# Remodelling a Two-Helix Contact Surface on an Acyl Carrier Protein

The target is acyl carrier protein from Arachnia, with this sequence: MDVEMVETALIDHLVETYLDGDKDGLTPETPLLELNILDSVEILSVVRFIHDRFGKAVPLTRVVPENFSTVRRIRDIILEGEEENR

The binder is a 69-residue minibinder, with this starting sequence: MSKKEKLIDRVKKMFDLLRDIIEIEREDNGDDDDDLYDAVKKALINLLKHFGDDTEEIREVVEEFLKKQ

Every structure and every binding outcome described here was inferred by computation; none was measured.

## Trial 1: Phe14, Met18, Met22 and Met50

In this binder, methionine 14 to phenylalanine, leucine 18 to methionine, isoleucine 22 to methionine and histidine 50 to methionine were together predicted to reduce binding greatly. The parent sequence, here the starting design, was retained. In it, Met14 on helix 1 lay against target Ser40, Val41 and Leu44, and Leu18 against target Leu44. His50 on helix 2 covered target Leu33 and Pro65, while Ile22 had no steady contact. The variant could not be placed reliably on the target, so its new contacts are unknown. A bulkier, stiffer ring at position 14 may have fitted poorly, but no single substitution can be blamed.

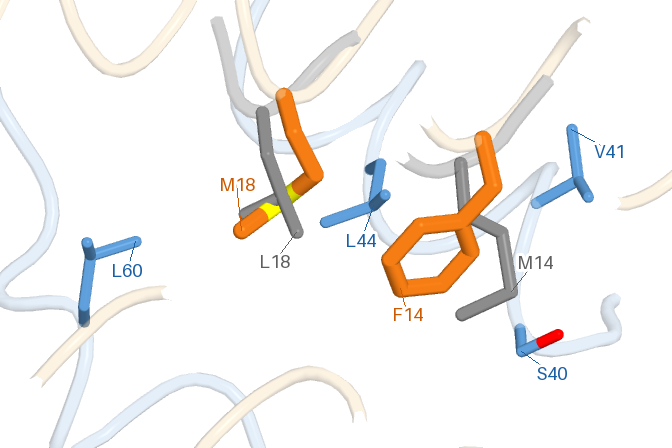
Close-up of methionine 14 to phenylalanine and leucine 18 to methionine, with the old side chains gray, the new ones orange and target Ser40, Val41, Leu44 and Leu60 blue. Dashes in these pictures mark polar contacts in a single prediction; the discussion ignores those that don't recur across predictions.

## Trial 2: Phe14, Trp17 and Trp21

The form carrying methionine 14 to phenylalanine, leucine 17 to tryptophan and isoleucine 21 to tryptophan was predicted to grip the target much less tightly, and the parent sequence stood. All three positions are on helix 1. Phe14 kept only target Leu44. Leu17 had touched target Val41, Leu44 and Ser45, whereas Trp17 moved to Arg48 and His51. Ile21 had covered target Leu44 and Val47; Trp21 instead packed against His51 and hydrogen-bonded to it. The binder shifted in the model, and Asp20 lost its salt bridge with target Arg48. The bulk of two tryptophans probably contributed to that shift.

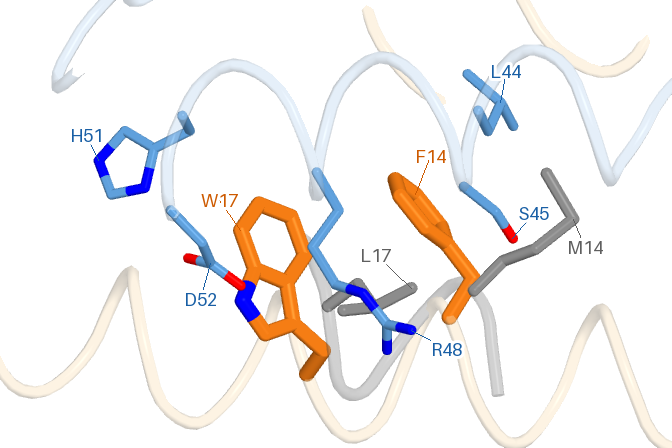
Close-up of leucine 17 to tryptophan and methionine 14 to phenylalanine, the old binder laid onto the new pose, with target Leu44, Ser45, Arg48, His51 and Asp52.

## Trial 3: Ala18, Leu21, Glu38 and Gly48

Entry for the variant with leucine 18 to alanine, isoleucine 21 to leucine, aspartate 38 to glutamate and leucine 48 to glycine. Predicted verdict: impaired binder, by a clear margin, with the parent sequence unchanged. Ala18 lost the contact with target Leu44. Leu21 gave up that same residue but kept Val47 and added target Arg48 and Leu60. On helix 2, Gly48 lost a faint touch on target Ser40, and position 38 had no steady contact before or after. Leu47, itself unaltered, came away from target Val64. The likeliest reason is lost nonpolar surface, since alanine and glycine offer so little.

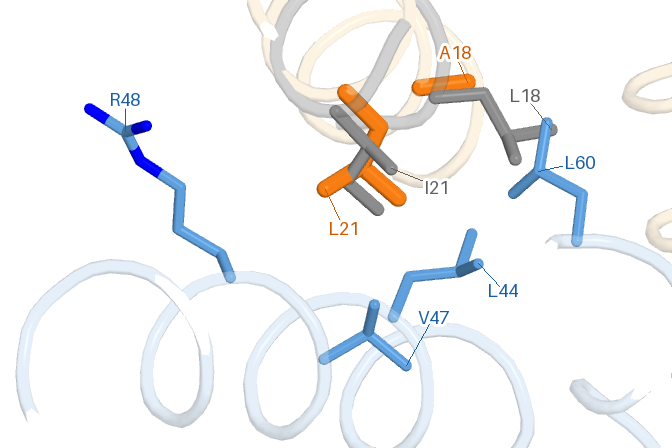
Close-up of isoleucine 21 to leucine and leucine 18 to alanine, with target Leu44, Val47, Arg48 and Leu60.

## Trial 4: Lys18, Leu24, Lys25 and Tyr47

With leucine 18 to lysine, isoleucine 24 to leucine, glutamate 25 to lysine and leucine 47 to tyrosine in place, the binder was predicted to fall far below the parent sequence, which was kept. Before the change, Leu18 met target Leu44, Ile24 met His51, and Glu25 grazed Ala57, Val58 and Pro59. Leu47, on helix 2, covered target Ile43, Leu44, Val64 and Pro65. No trustworthy placement emerged for the variant. A charged lysine facing nonpolar Leu44 may have been costly, though the four effects cannot be separated.

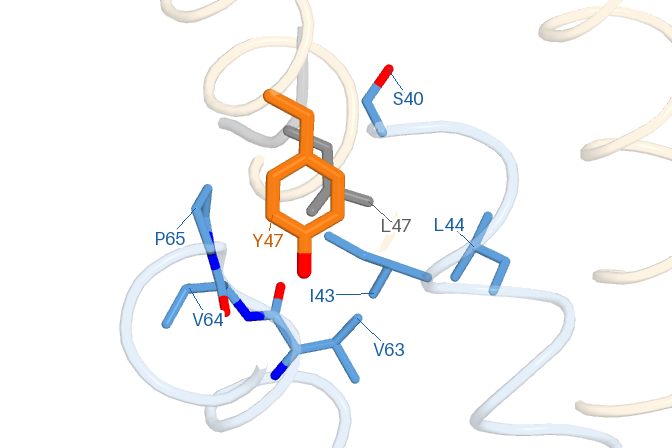
Close-up of leucine 47 to tyrosine, with target Ser40, Ile43, Leu44, Val63, Val64 and Pro65.

## Trial 5: Val22, Val39 and Tyr51

In this binder, isoleucine 22 to valine, alanine 39 to valine and phenylalanine 51 to tyrosine were together predicted to leave binding about the same, so the parent sequence was not replaced. Val22 on helix 1 gained a faint touch on target Leu60, and Val39 on helix 2 made firmer contact with that residue than alanine had. Phe51 had packed against target Leu33, Asp39, Ser40 and Ile43. Tyr51 kept Asp39 and Ser40, and its side chain hydrogen-bonded to the backbone of target Leu38. The new contacts may have offset the nonpolar ones lost at position 51.

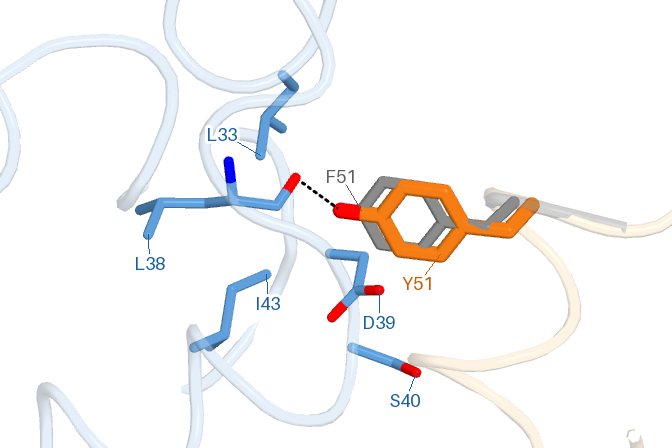
Close-up of phenylalanine 51 to tyrosine, with target Leu33, Leu38, Asp39, Ser40 and Ile43.

## Trial 6: Asn17, Phe39, Phe46 and Tyr47

The form with leucine 17 to asparagine, alanine 39 to phenylalanine, asparagine 46 to phenylalanine and leucine 47 to tyrosine was predicted to grip the target much less tightly; the parent sequence remained. Leu17 had lain against target Val41, Leu44 and Ser45, and Leu47 against Ile43, Leu44, Val64 and Pro65. Ala39 and Asn46 had only grazed Leu60 and Pro65, respectively. The model offered no reliable position for the variant. Polar asparagine is a poor substitute for leucine beside Val41 and Leu44, which may be part of the explanation.

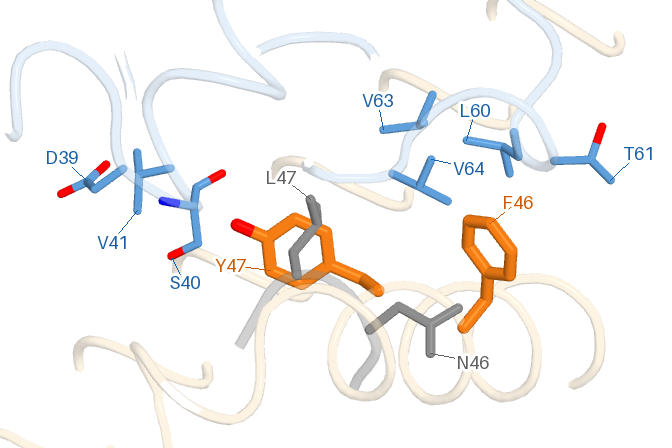
Close-up of leucine 47 to tyrosine and asparagine 46 to phenylalanine, the variant laid onto the earlier design's pose, with target Asp39, Ser40, Val41, Leu60, Thr61, Val63 and Val64.

## Trial 7: Arg13, Ser46, Ala48 and Glu68

Entry for the variant with lysine 13 to arginine, asparagine 46 to serine, leucine 48 to alanine and lysine 68 to glutamate. Predicted verdict: severely impaired binder, parent sequence unchanged. Arg13 on helix 1 lost lysine's contact with target Val41. Ser46 still grazed target Pro65 and now Val64 too, while Ala48 lost a marginal touch on Ser40. Position 68, on helix 3, had no steady contact either way. These small differences do not account for so large a predicted loss.

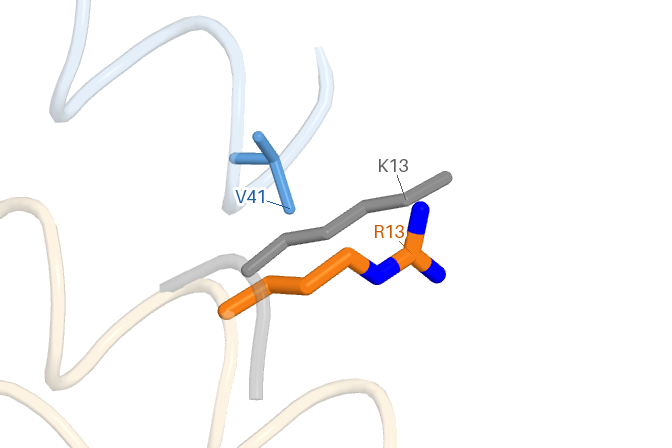
Close-up of lysine 13 to arginine, with target Val41.

## Trial 8: Leu21, Tyr25, Gln39 and Ala68

With isoleucine 21 to leucine, glutamate 25 to tyrosine, alanine 39 to glutamine and lysine 68 to alanine in place, the binder was predicted to outperform the parent sequence clearly, and it became the new parent. Leu21 exchanged target Leu44 and Val47 for Arg48 and His51. Glu25 had merely grazed the loop at Ala57 to Pro59; Tyr25 packed against target Ala57 and Leu60, and its side chain hydrogen-bonded to the backbone of Val58. Gln39 settled on target Leu60. Position 68 remained without steady contact. Tyrosine's pairing of an aromatic ring with a polar hydroxyl plausibly helped, although the gain belongs to the group.

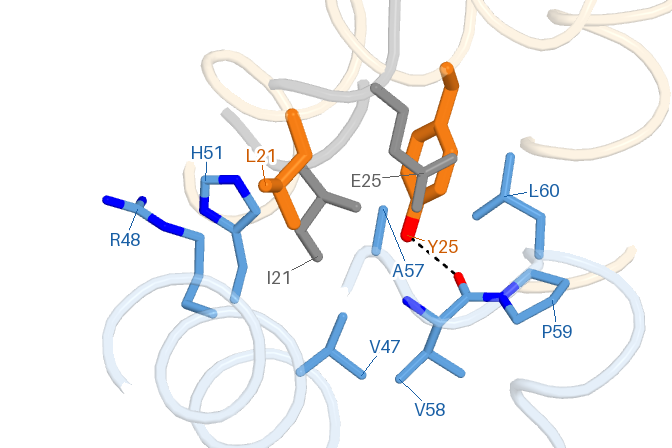
Close-up of glutamate 25 to tyrosine and isoleucine 21 to leucine, with target Val47, Arg48, His51, Ala57, Val58, Pro59 and Leu60.

## Trial 9: Arg14, Asp40 and Val51

In this binder, methionine 14 to arginine, valine 40 to aspartate and phenylalanine 51 to valine were together predicted to reduce binding greatly, and the parent sequence was kept. Met14 had met target Ser40, Val41 and Leu44; Phe51 had met Asp39, Ser40 and Ile43; Val40 had only skimmed Leu60. The variant had no dependable placement. Putting charge at position 14, beside Val41 and Leu44, is a plausible fault, but the smaller side chain at 51 may also have mattered.

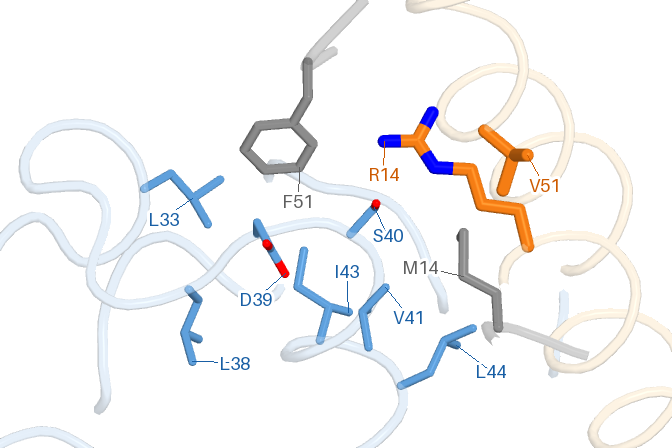
Close-up of phenylalanine 51 to valine and methionine 14 to arginine, the variant laid onto the earlier design's pose, with target Leu33, Leu38, Asp39, Ser40, Val41, Ile43 and Leu44.

## Trial 10: Ser39, Arg47, Ile48 and Tyr51

The form with glutamine 39 to serine, leucine 47 to arginine, leucine 48 to isoleucine and phenylalanine 51 to tyrosine was predicted to grip the target much less tightly, leaving the parent sequence in place. All four positions lie on helix 2. Leu47 had covered target Ile43, Leu44, Val63, Val64 and Pro65, Gln39 had rested on Leu60, and Leu48 had just reached Ser40. The model did not settle on a credible pose. Arginine's charge suits the nonpolar surroundings of position 47 badly, which may have weighed heavily.

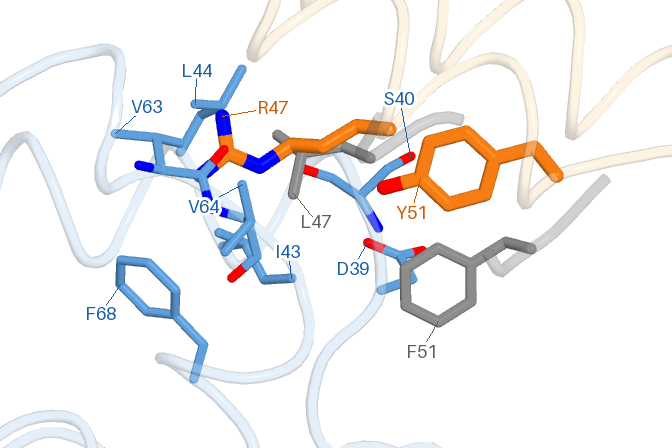
Close-up of leucine 47 to arginine and phenylalanine 51 to tyrosine, the variant laid onto the earlier design's pose, with target Asp39, Ser40, Ile43, Leu44, Val63, Val64 and Phe68.

## Trial 11: Arg13, Arg37 and Ser46

Entry for the variant with lysine 13 to arginine, tyrosine 37 to arginine and asparagine 46 to serine. Predicted verdict: improved binder, by a clear margin, and the new parent sequence. Arg13 grazed target Val41 just as lysine had, Ser46 grazed Val64 and Pro65 just as asparagine had, and position 37 had no steady contact before or after. The one gain was elsewhere, where unaltered Ala43 on helix 2 came to rest on target Val63. That is a thin basis for the improvement, which the contacts leave largely unexplained.

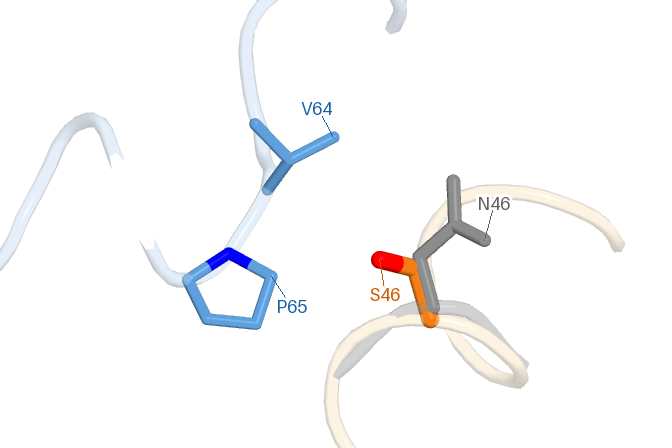
Close-up of asparagine 46 to serine, with target Val64 and Pro65.

## Trial 12: Leu14, Lys39 and Asn47

With methionine 14 to leucine, glutamine 39 to lysine and leucine 47 to asparagine in place, the binder was predicted to fall far short of the parent sequence, which was retained. Leu14 only skimmed target Val41 and Leu44 and lost Ser40. Lys39 kept target Leu60 but not Thr61. Asn47 kept Ser40, Ile43 and Pro65 but lost Leu44 and Val64. A new salt bridge between Arg13 and target Glu42 did not rescue the prediction. Asparagine's polarity probably suited the nonpolar site at 47 less well than leucine.

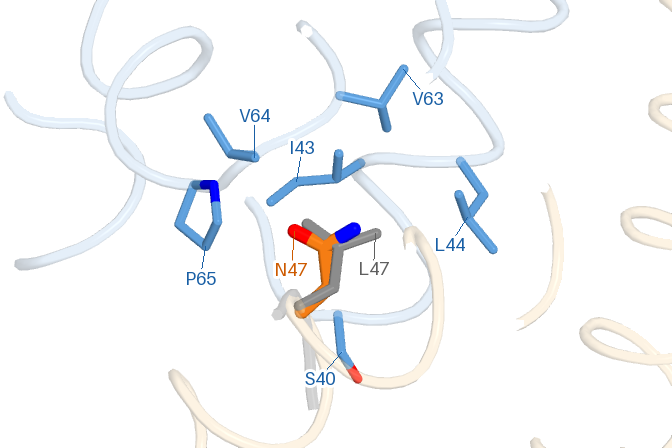
Close-up of leucine 47 to asparagine, with target Ser40, Ile43, Leu44, Val63, Val64 and Pro65.

## Trial 13: Leu8, Glu20 and Glu28

In this binder, isoleucine 8 to leucine, aspartate 20 to glutamate and aspartate 28 to glutamate were together predicted to leave binding about the same. The parent sequence was not replaced. All three positions are on helix 1. Glu20 preserved the salt bridge with target Arg48, though not the closer packing against it. Position 8 had no steady contact before or after, and Glu28 merely grazed target Ala57. Keeping the negative charge opposite Arg48 probably explains why the longer side chain was tolerated.

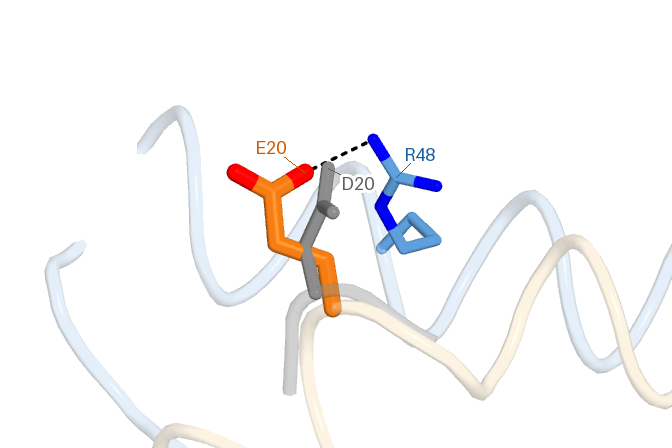
Close-up of aspartate 20 to glutamate, with target Arg48.

## Trial 14: Val18, Arg39 and Tyr51

The form with leucine 18 to valine, glutamine 39 to arginine and phenylalanine 51 to tyrosine was predicted to grip the target much less tightly, and the parent sequence stood. Val18 only skimmed target Leu44. Arg39 held Leu60 but lost Thr61. Tyr51 lost target Leu38 and Ile43, kept Asp39 and Ser40, and its side chain hydrogen-bonded to the backbone of Ser40. Unaltered Arg10 lost its salt bridge with target Asp39 and its contacts with Ser40 and Val41. Losing that charge pairing probably hurt, whichever substitution caused it.

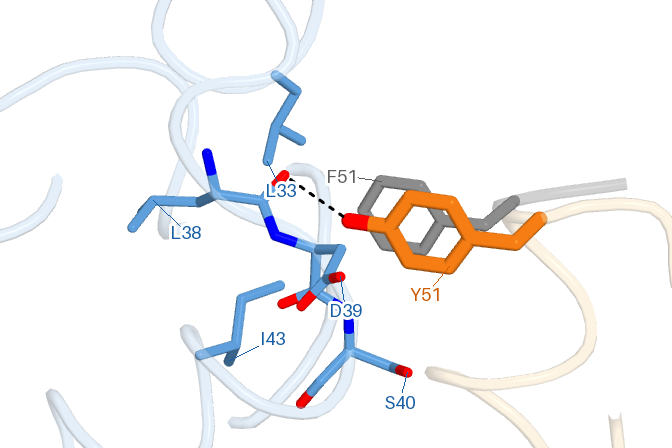
Close-up of phenylalanine 51 to tyrosine, with target Leu33, Leu38, Asp39, Ser40 and Ile43.

## Trial 15: His10, Glu17, Thr39 and Met47

Entry for the variant with arginine 10 to histidine, leucine 17 to glutamate, glutamine 39 to threonine and leucine 47 to methionine. Predicted verdict: severely impaired binder, parent sequence unchanged. His10 only grazed target Asp39 and Val41, without arginine's salt bridge to Asp39 or hydrogen bond to Ser40. Glu17 lost Val41 but formed a salt bridge with target Arg48. Thr39 kept Leu60 and lost Thr61, while Met47 exchanged Ser40 and Val64 for Val63. Histidine's weaker positive charge is one likely cause among several possible ones.

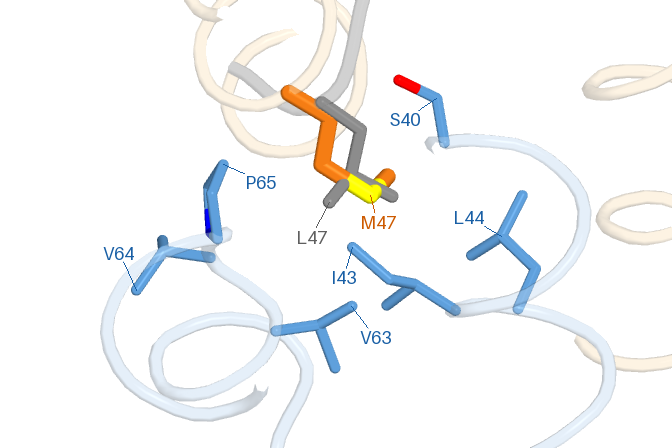
Close-up of leucine 47 to methionine, with target Ser40, Ile43, Leu44, Val63, Val64 and Pro65.

## Trial 16: Ile13, Val17, Trp47 and Gln50

With arginine 13 to isoleucine, leucine 17 to valine, leucine 47 to tryptophan and histidine 50 to glutamine in place, the binder was predicted to fall far below the parent sequence, which was kept. Leu17 had covered target Val41, Leu44 and Ser45; Leu47 had covered Ser40, Ile43, Leu44, Val64 and Pro65; and His50 had packed against Leu33 and Pro65. Arg13 had only grazed Val41. The variant lacked a reliable pose. Tryptophan may simply have been too large for position 47, but this group does not isolate it.

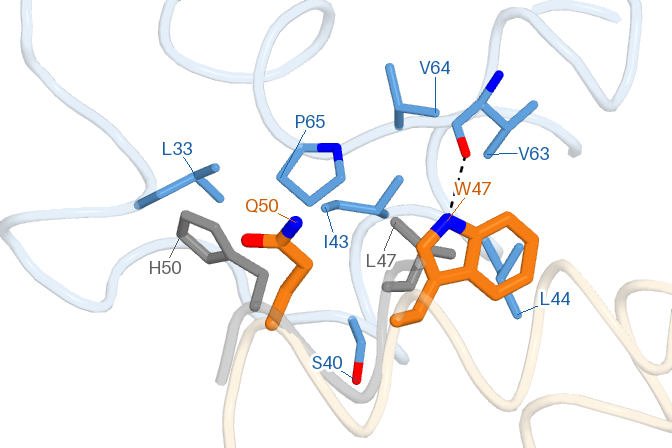
Close-up of leucine 47 to tryptophan and histidine 50 to glutamine, with target Leu33, Ser40, Ile43, Leu44, Val63, Val64 and Pro65.

## Trial 17: Ile14, Phe25, Met36 and Leu51

In this binder, methionine 14 to isoleucine, tyrosine 25 to phenylalanine, leucine 36 to methionine and phenylalanine 51 to leucine were together predicted to reduce binding greatly; the parent sequence was retained. Ile14 lost target Ser40. Phe25 kept Ala57 and reached Val47 and His51, but lost Leu60 and the hydrogen bond to the backbone of Val58. Leu51 kept only Ser40 of the four target residues Phe51 had touched, and Met36 skimmed Leu60 as before. Phenylalanine has no hydroxyl to replace tyrosine's hydrogen bond, a probable part of the loss.

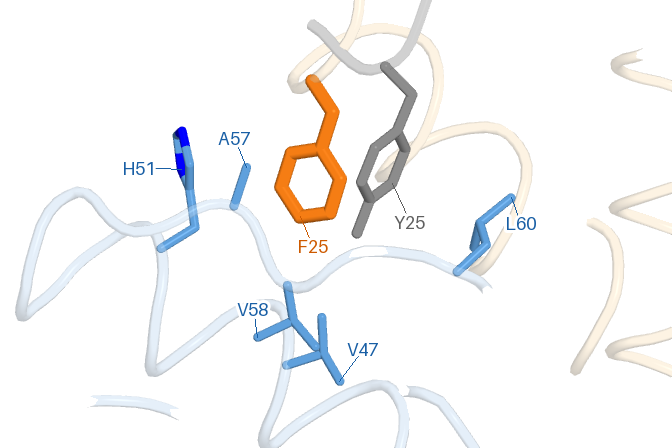
Close-up of tyrosine 25 to phenylalanine, with target Val47, His51, Ala57, Val58 and Leu60.

## The final design

The best design overall was the variant from Trial 11, predicted to bind far better than the starting design. It carries Arg13, Leu21, Tyr25, Arg37, Gln39, Ser46 and Ala68, and its sequence is: MSKKEKLIDRVKRMFDLLRDLIEIYREDNGDDDDDLRDQVKKALISLLKHFGDDTEEIREVVEEFLKAQ

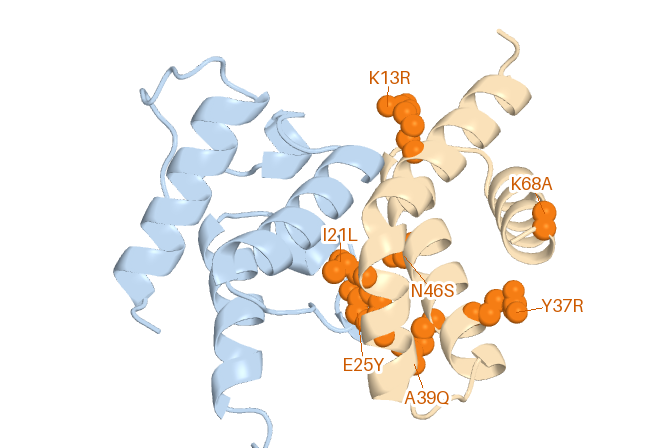
The whole final complex, with the target pale blue, the binder pale orange and the side chains that differ from the starting design shown as orange spheres.

## What this target wants from a binder

The predictions favor a nonpolar core flanked by matched charges. On binder helix 1, Met14, Leu17 and Leu18 cover the target around Val41 and Leu44. On helix 2, Leu47 and Phe51 surround target Ile43, with Leu47 reaching Val64 and Pro65. Every replacement tried at 14, 17, 18 and 47 came with a predicted loss, whether the newcomer was polar, charged, larger or merely a different nonpolar shape. None was tested alone, so the advice is to keep these residues, not to treat each as proven essential.

Phe51 is less clear-cut. Tyrosine there was neutral in one group and accompanied large losses in two others, while valine and leucine appeared only in losing groups. An aromatic side chain, preferably phenylalanine, is the safer choice. His50, beside target Leu33 and Pro65, also merits keeping, though its two replacements were never isolated.

At the edges, charge should complement the target: positive at 10 facing Asp39, and negative at 20 facing Arg48, where glutamate seemed an acceptable alternative to aspartate. Position 25 favors tyrosine, which can both pack near Ala57 and hydrogen-bond to the loop backbone. Leucine is acceptable at 21, and glutamine at 39 suits target Leu60 and Thr61.

What to avoid, on these predictions, is charge or strong polarity in the central nonpolar patch, oversized rings at 17 and 47, and shrinking the side chain at 18. The benefit of Arg13, Arg37 and Ser46 appeared only as a group and remains largely unexplained, so it is a weaker guide for other designs.